# Shaping a nanobody against the flagellar protein FliT

Our target is FliT, a flagellar protein from Neisseriales, and the sequence we use may cover just one domain of it. The site is almost entirely helical, with acidic side chains interspersed among hydrophobic and polar ones.

Here is the target: MSLRDVGRGYLMPDRNALIERYATLTSELLECCQTPDWTVLEPLLAERNAVEEQWLAEVARQALSPQERSQLLECVSQLQQAMALLERQRAELLQGLDEIEQERRQLKQLNLNLNRLDSTYR

And here is our starting nanobody: QVQLVESGGGLVQAGGSLRLSCGASGTTSSILSMGWYRQASGKQRELVASISSFGYARYADSVKGRFTISRDNAKNTVYLQMNSLKPEDTAVYYCKASTYGGGKFNIYWGQGTQVTVSS

Co-folded model of the target and the binder:
Amino acid sequence: MSLRDVGRGYLMPDRNALIERYATLTSELLECCQTPDWTVLEPLLAERNAVEEQWLAEVARQALSPQERSQLLECVSQLQQAMALLERQRAELLQGLDEIEQERRQLKQLNLNLNRLDSTYR
Amino acid sequence: QVQLVESGGGLVQAGGSLRLSCGASGTTSSILSMGWYRQASGKQRELVASISSFGYARYADSVKGRFTISRDNAKNTVYLQMNSLKPEDTAVYYCKASTYGGGKFNIYWGQGTQVTVSS
């Protein structure tokens, strides 16, 4: 057994397990965005980035198989869906902030009108 | 399709402990998040605890420090260790799991297991 084989087998995770874990984490990311759970998003992204770094190192050593390429393309599709959901939610949040600011202006105007009524009755 | 089978419920005195288990069978897909929900009589079903495929756990405020969720991915099994049980914990406890396939998420629920905590 060569030093490379021993070191790789001992120190590096199984390539198939890395790719399966990456696909699972990508599906959980999309799940997080559909039924939003913001508390899990940051640790999920961190875990997914760590796994991605490891399997990219494997691809540098051995090119993608057709099956691995198919799994990666599915992950890309799921990421695109997650990005679209996040952009929608960002747009909804910006709309909500505008509505809150409109309500703040309305309350400010009401307060000004109440002060005018008080001075009129003096 | 995925079947979830809960076990470990029962009757226990306040201050006691129970350990719930939920095994998933019938899937070739990786199970994503898993969790426990509960429903007391006359109330809405609520999250108790959930755990990601990488072991990140979340808890309802009412159970933090008393309950611990864990999972064994090799067995597709999730556990809930419930300590310092209170009468308020009395409910039917449901296991939940999800998978991704066919371009969509599939949500599975167990049949529920009764937990009764007597004062």

Every structure and binding effect I describe is computed, and none is measured at the bench. We compare each variant with the parent, meaning the best design so far.

## CDR3 and its neighbouring loops

Let's begin with Y100N. The binder's Tyr100, in CDR3, rests against the target's Ser27, Leu30 and Gln78. This variant comes out far behind in the prediction. It has no reliable bound arrangement, so we have no new contacts to inspect. Asparagine is probably too small and polar to cover Leu30 as the ring does.

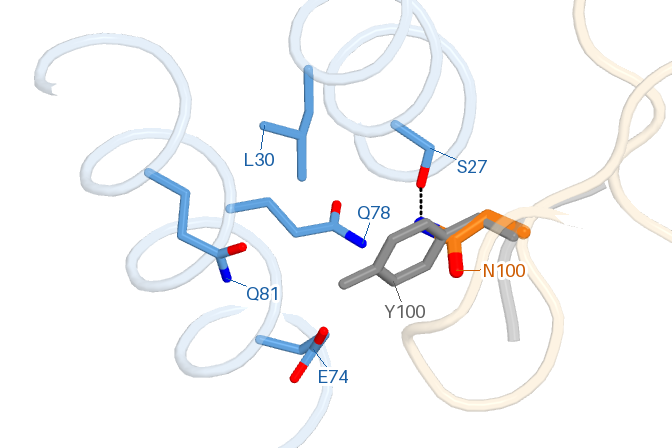
Y100N near the target's Ser27, Leu30 and Gln78, with the old side chain gray, the new one orange and target residues blue. Here and below, any dashes link polar atoms that lie close in one sampled model; the description keeps to bonds found in a majority of the models.

Next is R58L+Y100V, which replaces that same tyrosine along with CDR2's Arg58, the salt-bridge partner of the target's Asp37. The pair is expected to reduce affinity sharply, and the nanobody's placement becomes uncertain. Leucine cannot pair with a charge, and valine lacks a ring's reach, so either loss could be responsible.

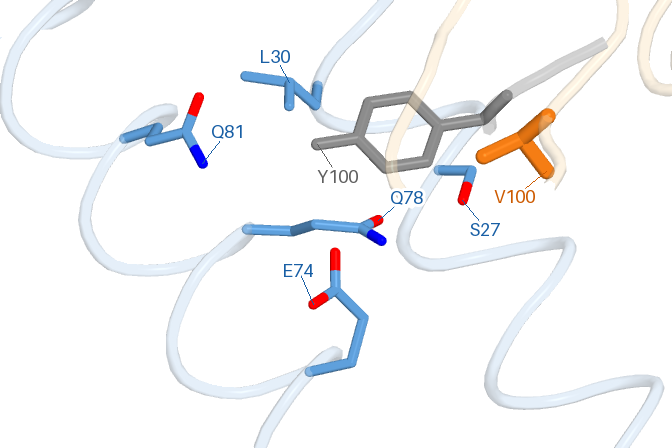
Y100V, laid onto the parent's pose, near the target's Ser27, Leu30 and Gln78.

## Around the target's Thr24 and Glu28

Now consider S53Y. In CDR2, Ser53 hydrogen-bonds to the target's Glu28 through both its backbone and its side chain. The variant is a much poorer predicted binder, with no dependable pose. My reading is that serine lets the loop approach the carboxylate closely, whereas tyrosine carries its hydroxyl too far out.

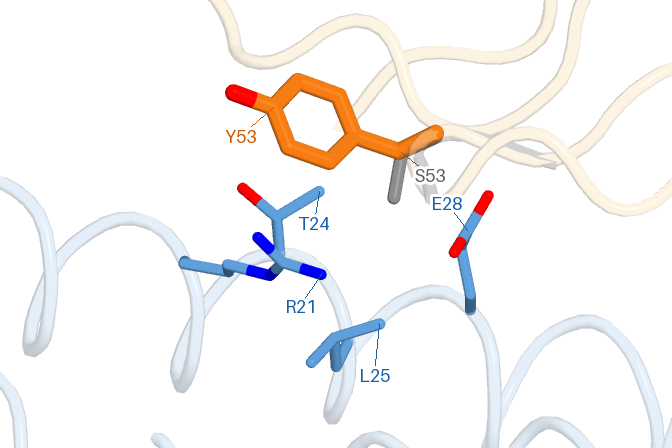
S53Y, laid onto the parent's pose, near the target's Arg21, Thr24, Leu25 and Glu28.

I31T+F105W changes two loops. In CDR1, Ile31 only grazes the target's Thr24, while CDR3's Phe105 lies against the target's Leu30, Glu31 and Gln34. The combination is predicted to be strongly deleterious, and no convincing complex emerges. Tryptophan may be too bulky, or threonine may unsettle CDR1, but we cannot separate the two.

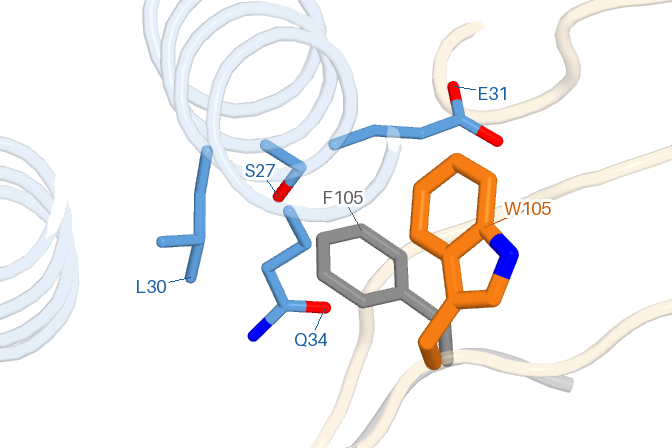
F105W, laid onto the parent's pose, near the target's Leu30, Glu31 and Gln34.

What about S30Y? The binder's Ser30, in CDR1, sits against the target's Thr24 and hydrogen-bonds to it. The prediction puts this variant far behind the parent and leaves its position unresolved. Perhaps a large ring cannot fit so near the helix.

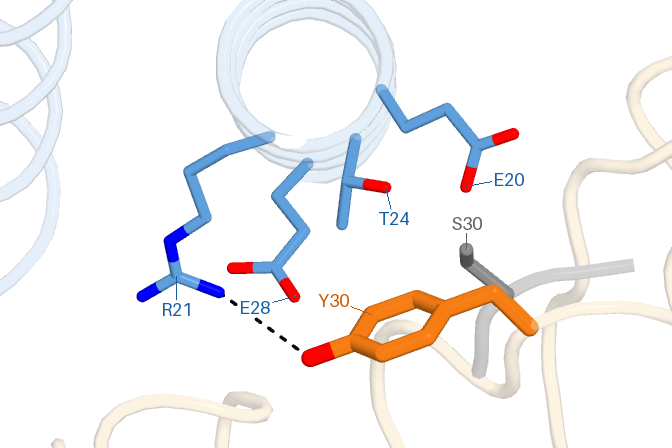
S30Y beside the target's Glu20, Arg21, Thr24 and Glu28.

With S33N+R58P, we change CDR1's Ser33, which hydrogen-bonds to the target's Glu31 and, through its backbone, to Glu28. We also replace the arginine that pairs with the target's Asp37. This is a far poorer predicted binder, without a trustworthy pose. Proline removes the charge and constrains the backbone, which makes it a plausible culprit, though asparagine may contribute.

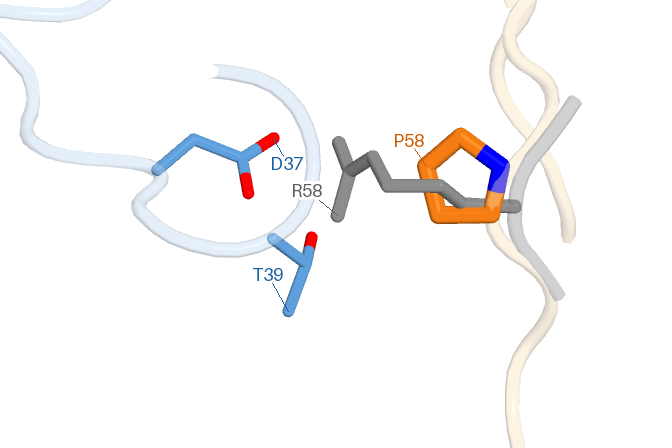
R58P, laid onto the parent's pose, near the target's Asp37 and Thr39.

Still working from the starting design, we try S30G, removing the binder side chain that bonds to the target's Thr24. The mutation is predicted to be neutral, and we keep the parent. Glycine makes no lasting contact with FliT, which suggests that serine's hydrogen bond matters less than its small size.

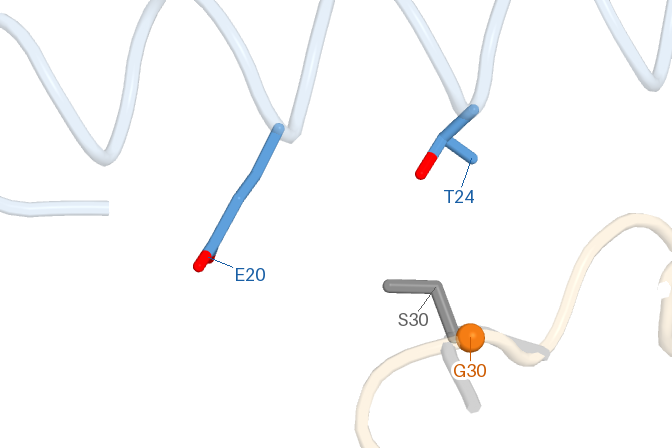
S30G beside the target's Glu20 and Thr24.

S30E swaps that same serine, next to the target's Thr24, for an acid. Here we expect a large reduction in affinity, and no clear binding mode appears. Size may again be the problem, possibly compounded by repulsion from the target's nearby Glu20.

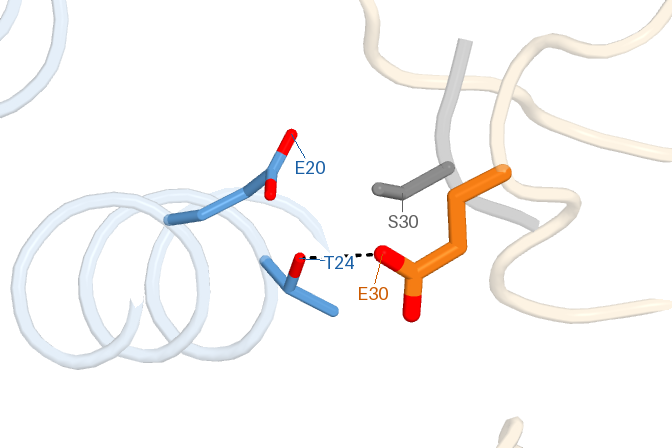
S30E beside the target's Glu20 and Thr24.

One step along CDR1, I31P replaces the isoleucine that brushes the target's Thr24. It comes out far behind in the prediction, with no settled placement. Such a faint contact doesn't explain the loss, although proline might distort the loop and displace its neighbours.

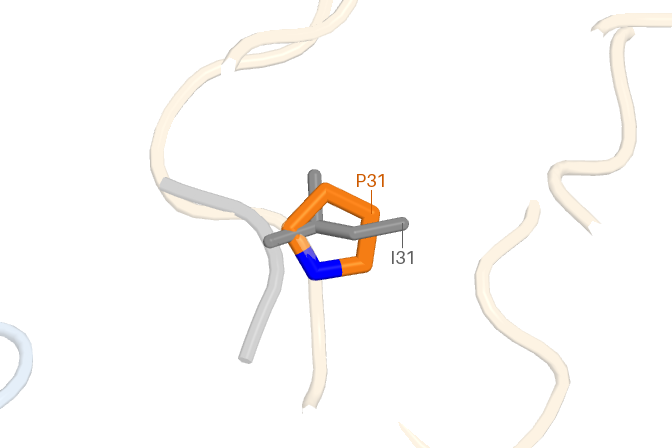
I31P, laid onto the parent's pose, with no target residue close enough to be drawn.

## Around the target's Glu31

S33R puts a long, positive side chain where the binder's Ser33 hydrogen-bonds to the target's Glu28 and Glu31. Predicted affinity is essentially unchanged, so the parent stays. Arg33 leans against Glu28 without forming a salt bridge, serine's hydrogen bonds disappear, and the binder's Tyr100 loses touch with the target's Leu30. The gains and losses may simply cancel.

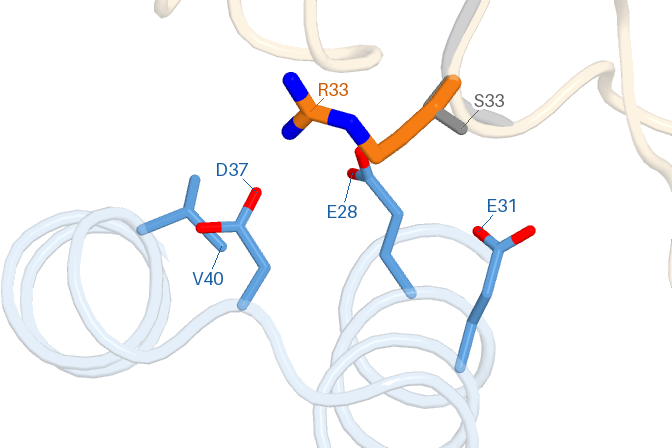
S33R among the target's Glu28, Glu31, Asp37 and Val40.

S30N+S98H replaces two binder serines: Ser30, bonded to the target's Thr24, and CDR3's Ser98, bonded to the target's Glu31. Together they are predicted to be highly deleterious, leaving the complex poorly defined. Both new residues can form hydrogen bonds, but both are larger, so I suspect crowding at one or both positions.

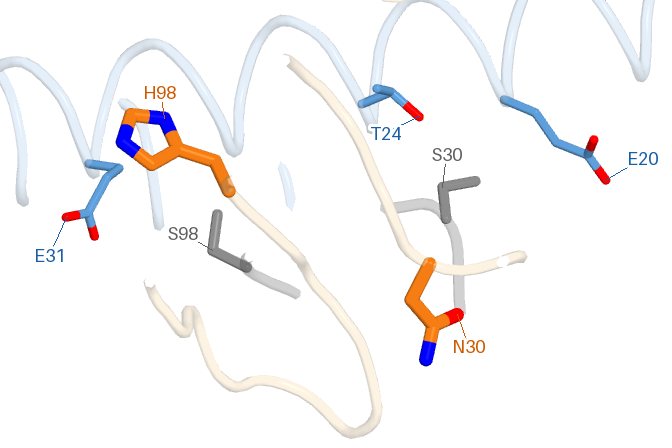
S30N+S98H with the target's Glu20, Thr24 and Glu31.

## CDR2 and the surface from Glu28 to Pro43

Now take S52K+Y56F, both in CDR2. Ser52 scarcely reaches the target's Glu28, and Tyr56 lies over the target's Val40 and Pro43. The variant comes out level in the prediction and is not carried forward. Yet Lys52 forms a salt bridge with the target's Glu31, Phe56 keeps the old packing and adds the target's Thr39, and the binder's Phe54 now meets Glu28. Stripping water from the charged groups may cost about as much as the new contacts return.

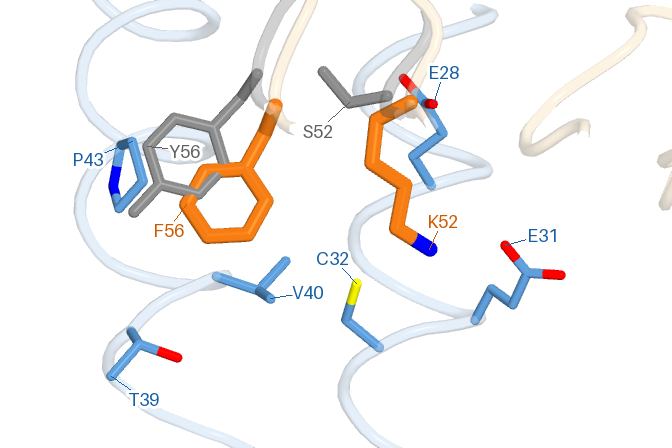
S52K+Y56F with the target's Glu28, Glu31, Thr39, Val40 and Pro43.

S52F changes only that serine, with its marginal contact to the target's Glu28. This mutation is expected to enhance affinity, and the variant becomes our new parent. Phe52 nestles against the target's Glu28, Cys32 and Val40, while the binder's Tyr56 gains a hydrogen bond to the backbone of the target's Thr39. The ring probably covers a partly hydrophobic patch that serine leaves open.

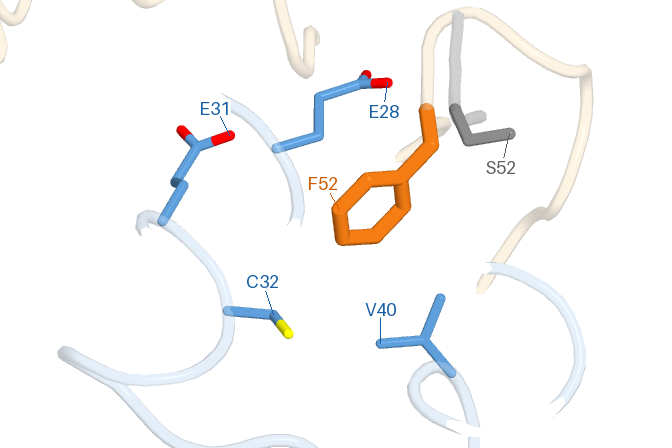
S52F among the target's Glu28, Glu31, Cys32 and Val40.

On that background we test L32F+S53H. CDR1's Leu32 lies along the target's Thr24, Ser27 and Glu28, and the binder's Ser53 now hydrogen-bonds to the target's Arg21 as well as Glu28. The result is a much poorer predicted binder that cannot be placed reliably, so we keep the parent. Either ring could crowd the helix. That would fit what we saw with S53Y, but neither mutation is isolated here.

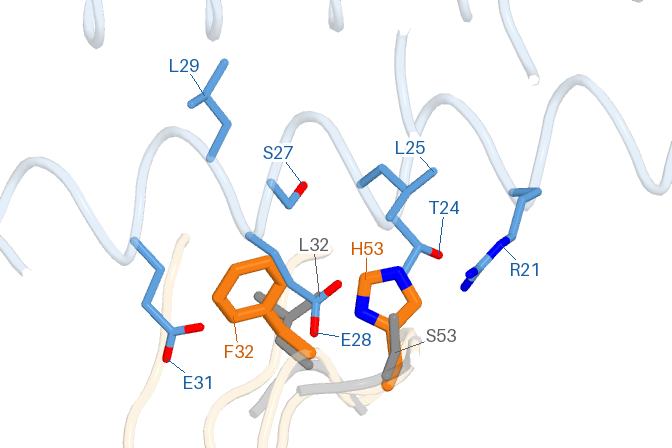
L32F+S53H, laid onto the parent's pose, near the target's Arg21, Thr24, Ser27 and Glu28.

S33T+F52Y adds a methyl group to the binder's Ser33, which hydrogen-bonds to the target's Glu31, and a hydroxyl to Phe52, which covers the target's Glu28, Cys32 and Val40. The pair is predicted to be beneficial, and we keep both mutations. Thr33 retains the bond to Glu31 and also presses against it, while Tyr52 preserves the ring's packing and adds a hydrogen bond to the target's Asp37.

Nearby, the binder's Phe54 reaches Val40, and its Tyr56 and Arg58 gain hydrogen bonds to the target's Thr39. These small additions seem to refine an existing fit, though we cannot say which deserves the credit.

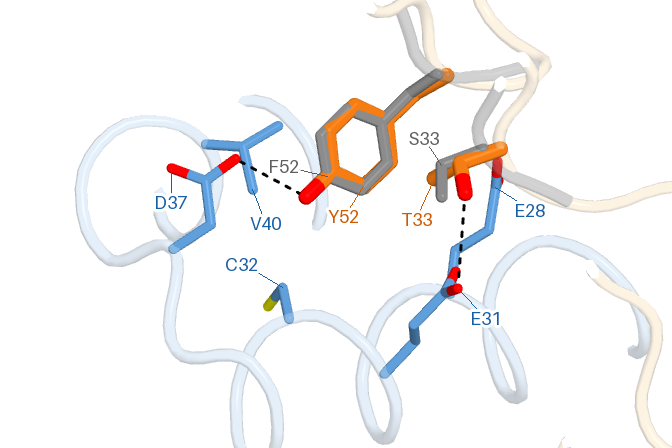
S33T+F52Y with the target's Glu28, Glu31, Cys32, Asp37 and Val40.

## The interface as a whole

The best design overall is S33T+S52Y relative to the starting nanobody, and it comes out far ahead of that start in the prediction.

Here is its sequence: QVQLVESGGGLVQAGGSLRLSCGASGTTSSILTMGWYRQASGKQRELVASIYSFGYARYADSVKGRFTISRDNAKNTVYLQMNSLKPEDTAVYYCKASTYGGGKFNIYWGQGTQVTVSS

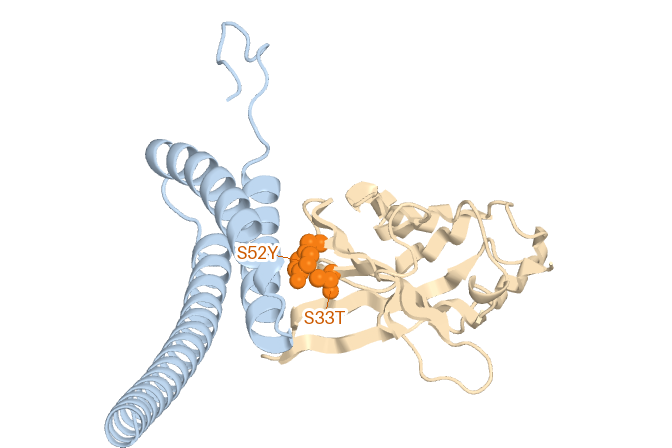
The whole final complex, with the target pale blue, the binder pale orange and the mutated side chains, Thr33 and Tyr52, as orange spheres.

So what does FliT want from a binder? The predictions favor an aromatic face on CDR2. The clearest evidence is for a ring at binder position 52, covering the target's Glu28, Cys32 and Val40. Beside it, the binder's Phe54 and Tyr56 cover the surface around the target's Val40 and Pro43, although we never mutate Phe54 to test its role.

Against the target's Glu28 and Glu31, the predictions favor compact hydrogen-bond donors: the binder's Ser53, Thr33 and Ser98. Binder position 30 does best when small, as serine or glycine. The predictions also support keeping the binder's Tyr100 and, more tentatively because we change them only in pairs, Leu32 and Phe105 for packing and Arg58 for its salt bridge to the target's Asp37.

They argue against bulk at binder positions 30 and 53, an acid at 30, proline at 31, and shrinking the ring at 100. And although the site is acidic, the variants that add positive charge show no predicted gain. The predicted gains come with covering open surface while keeping short polar side chains close to the helix.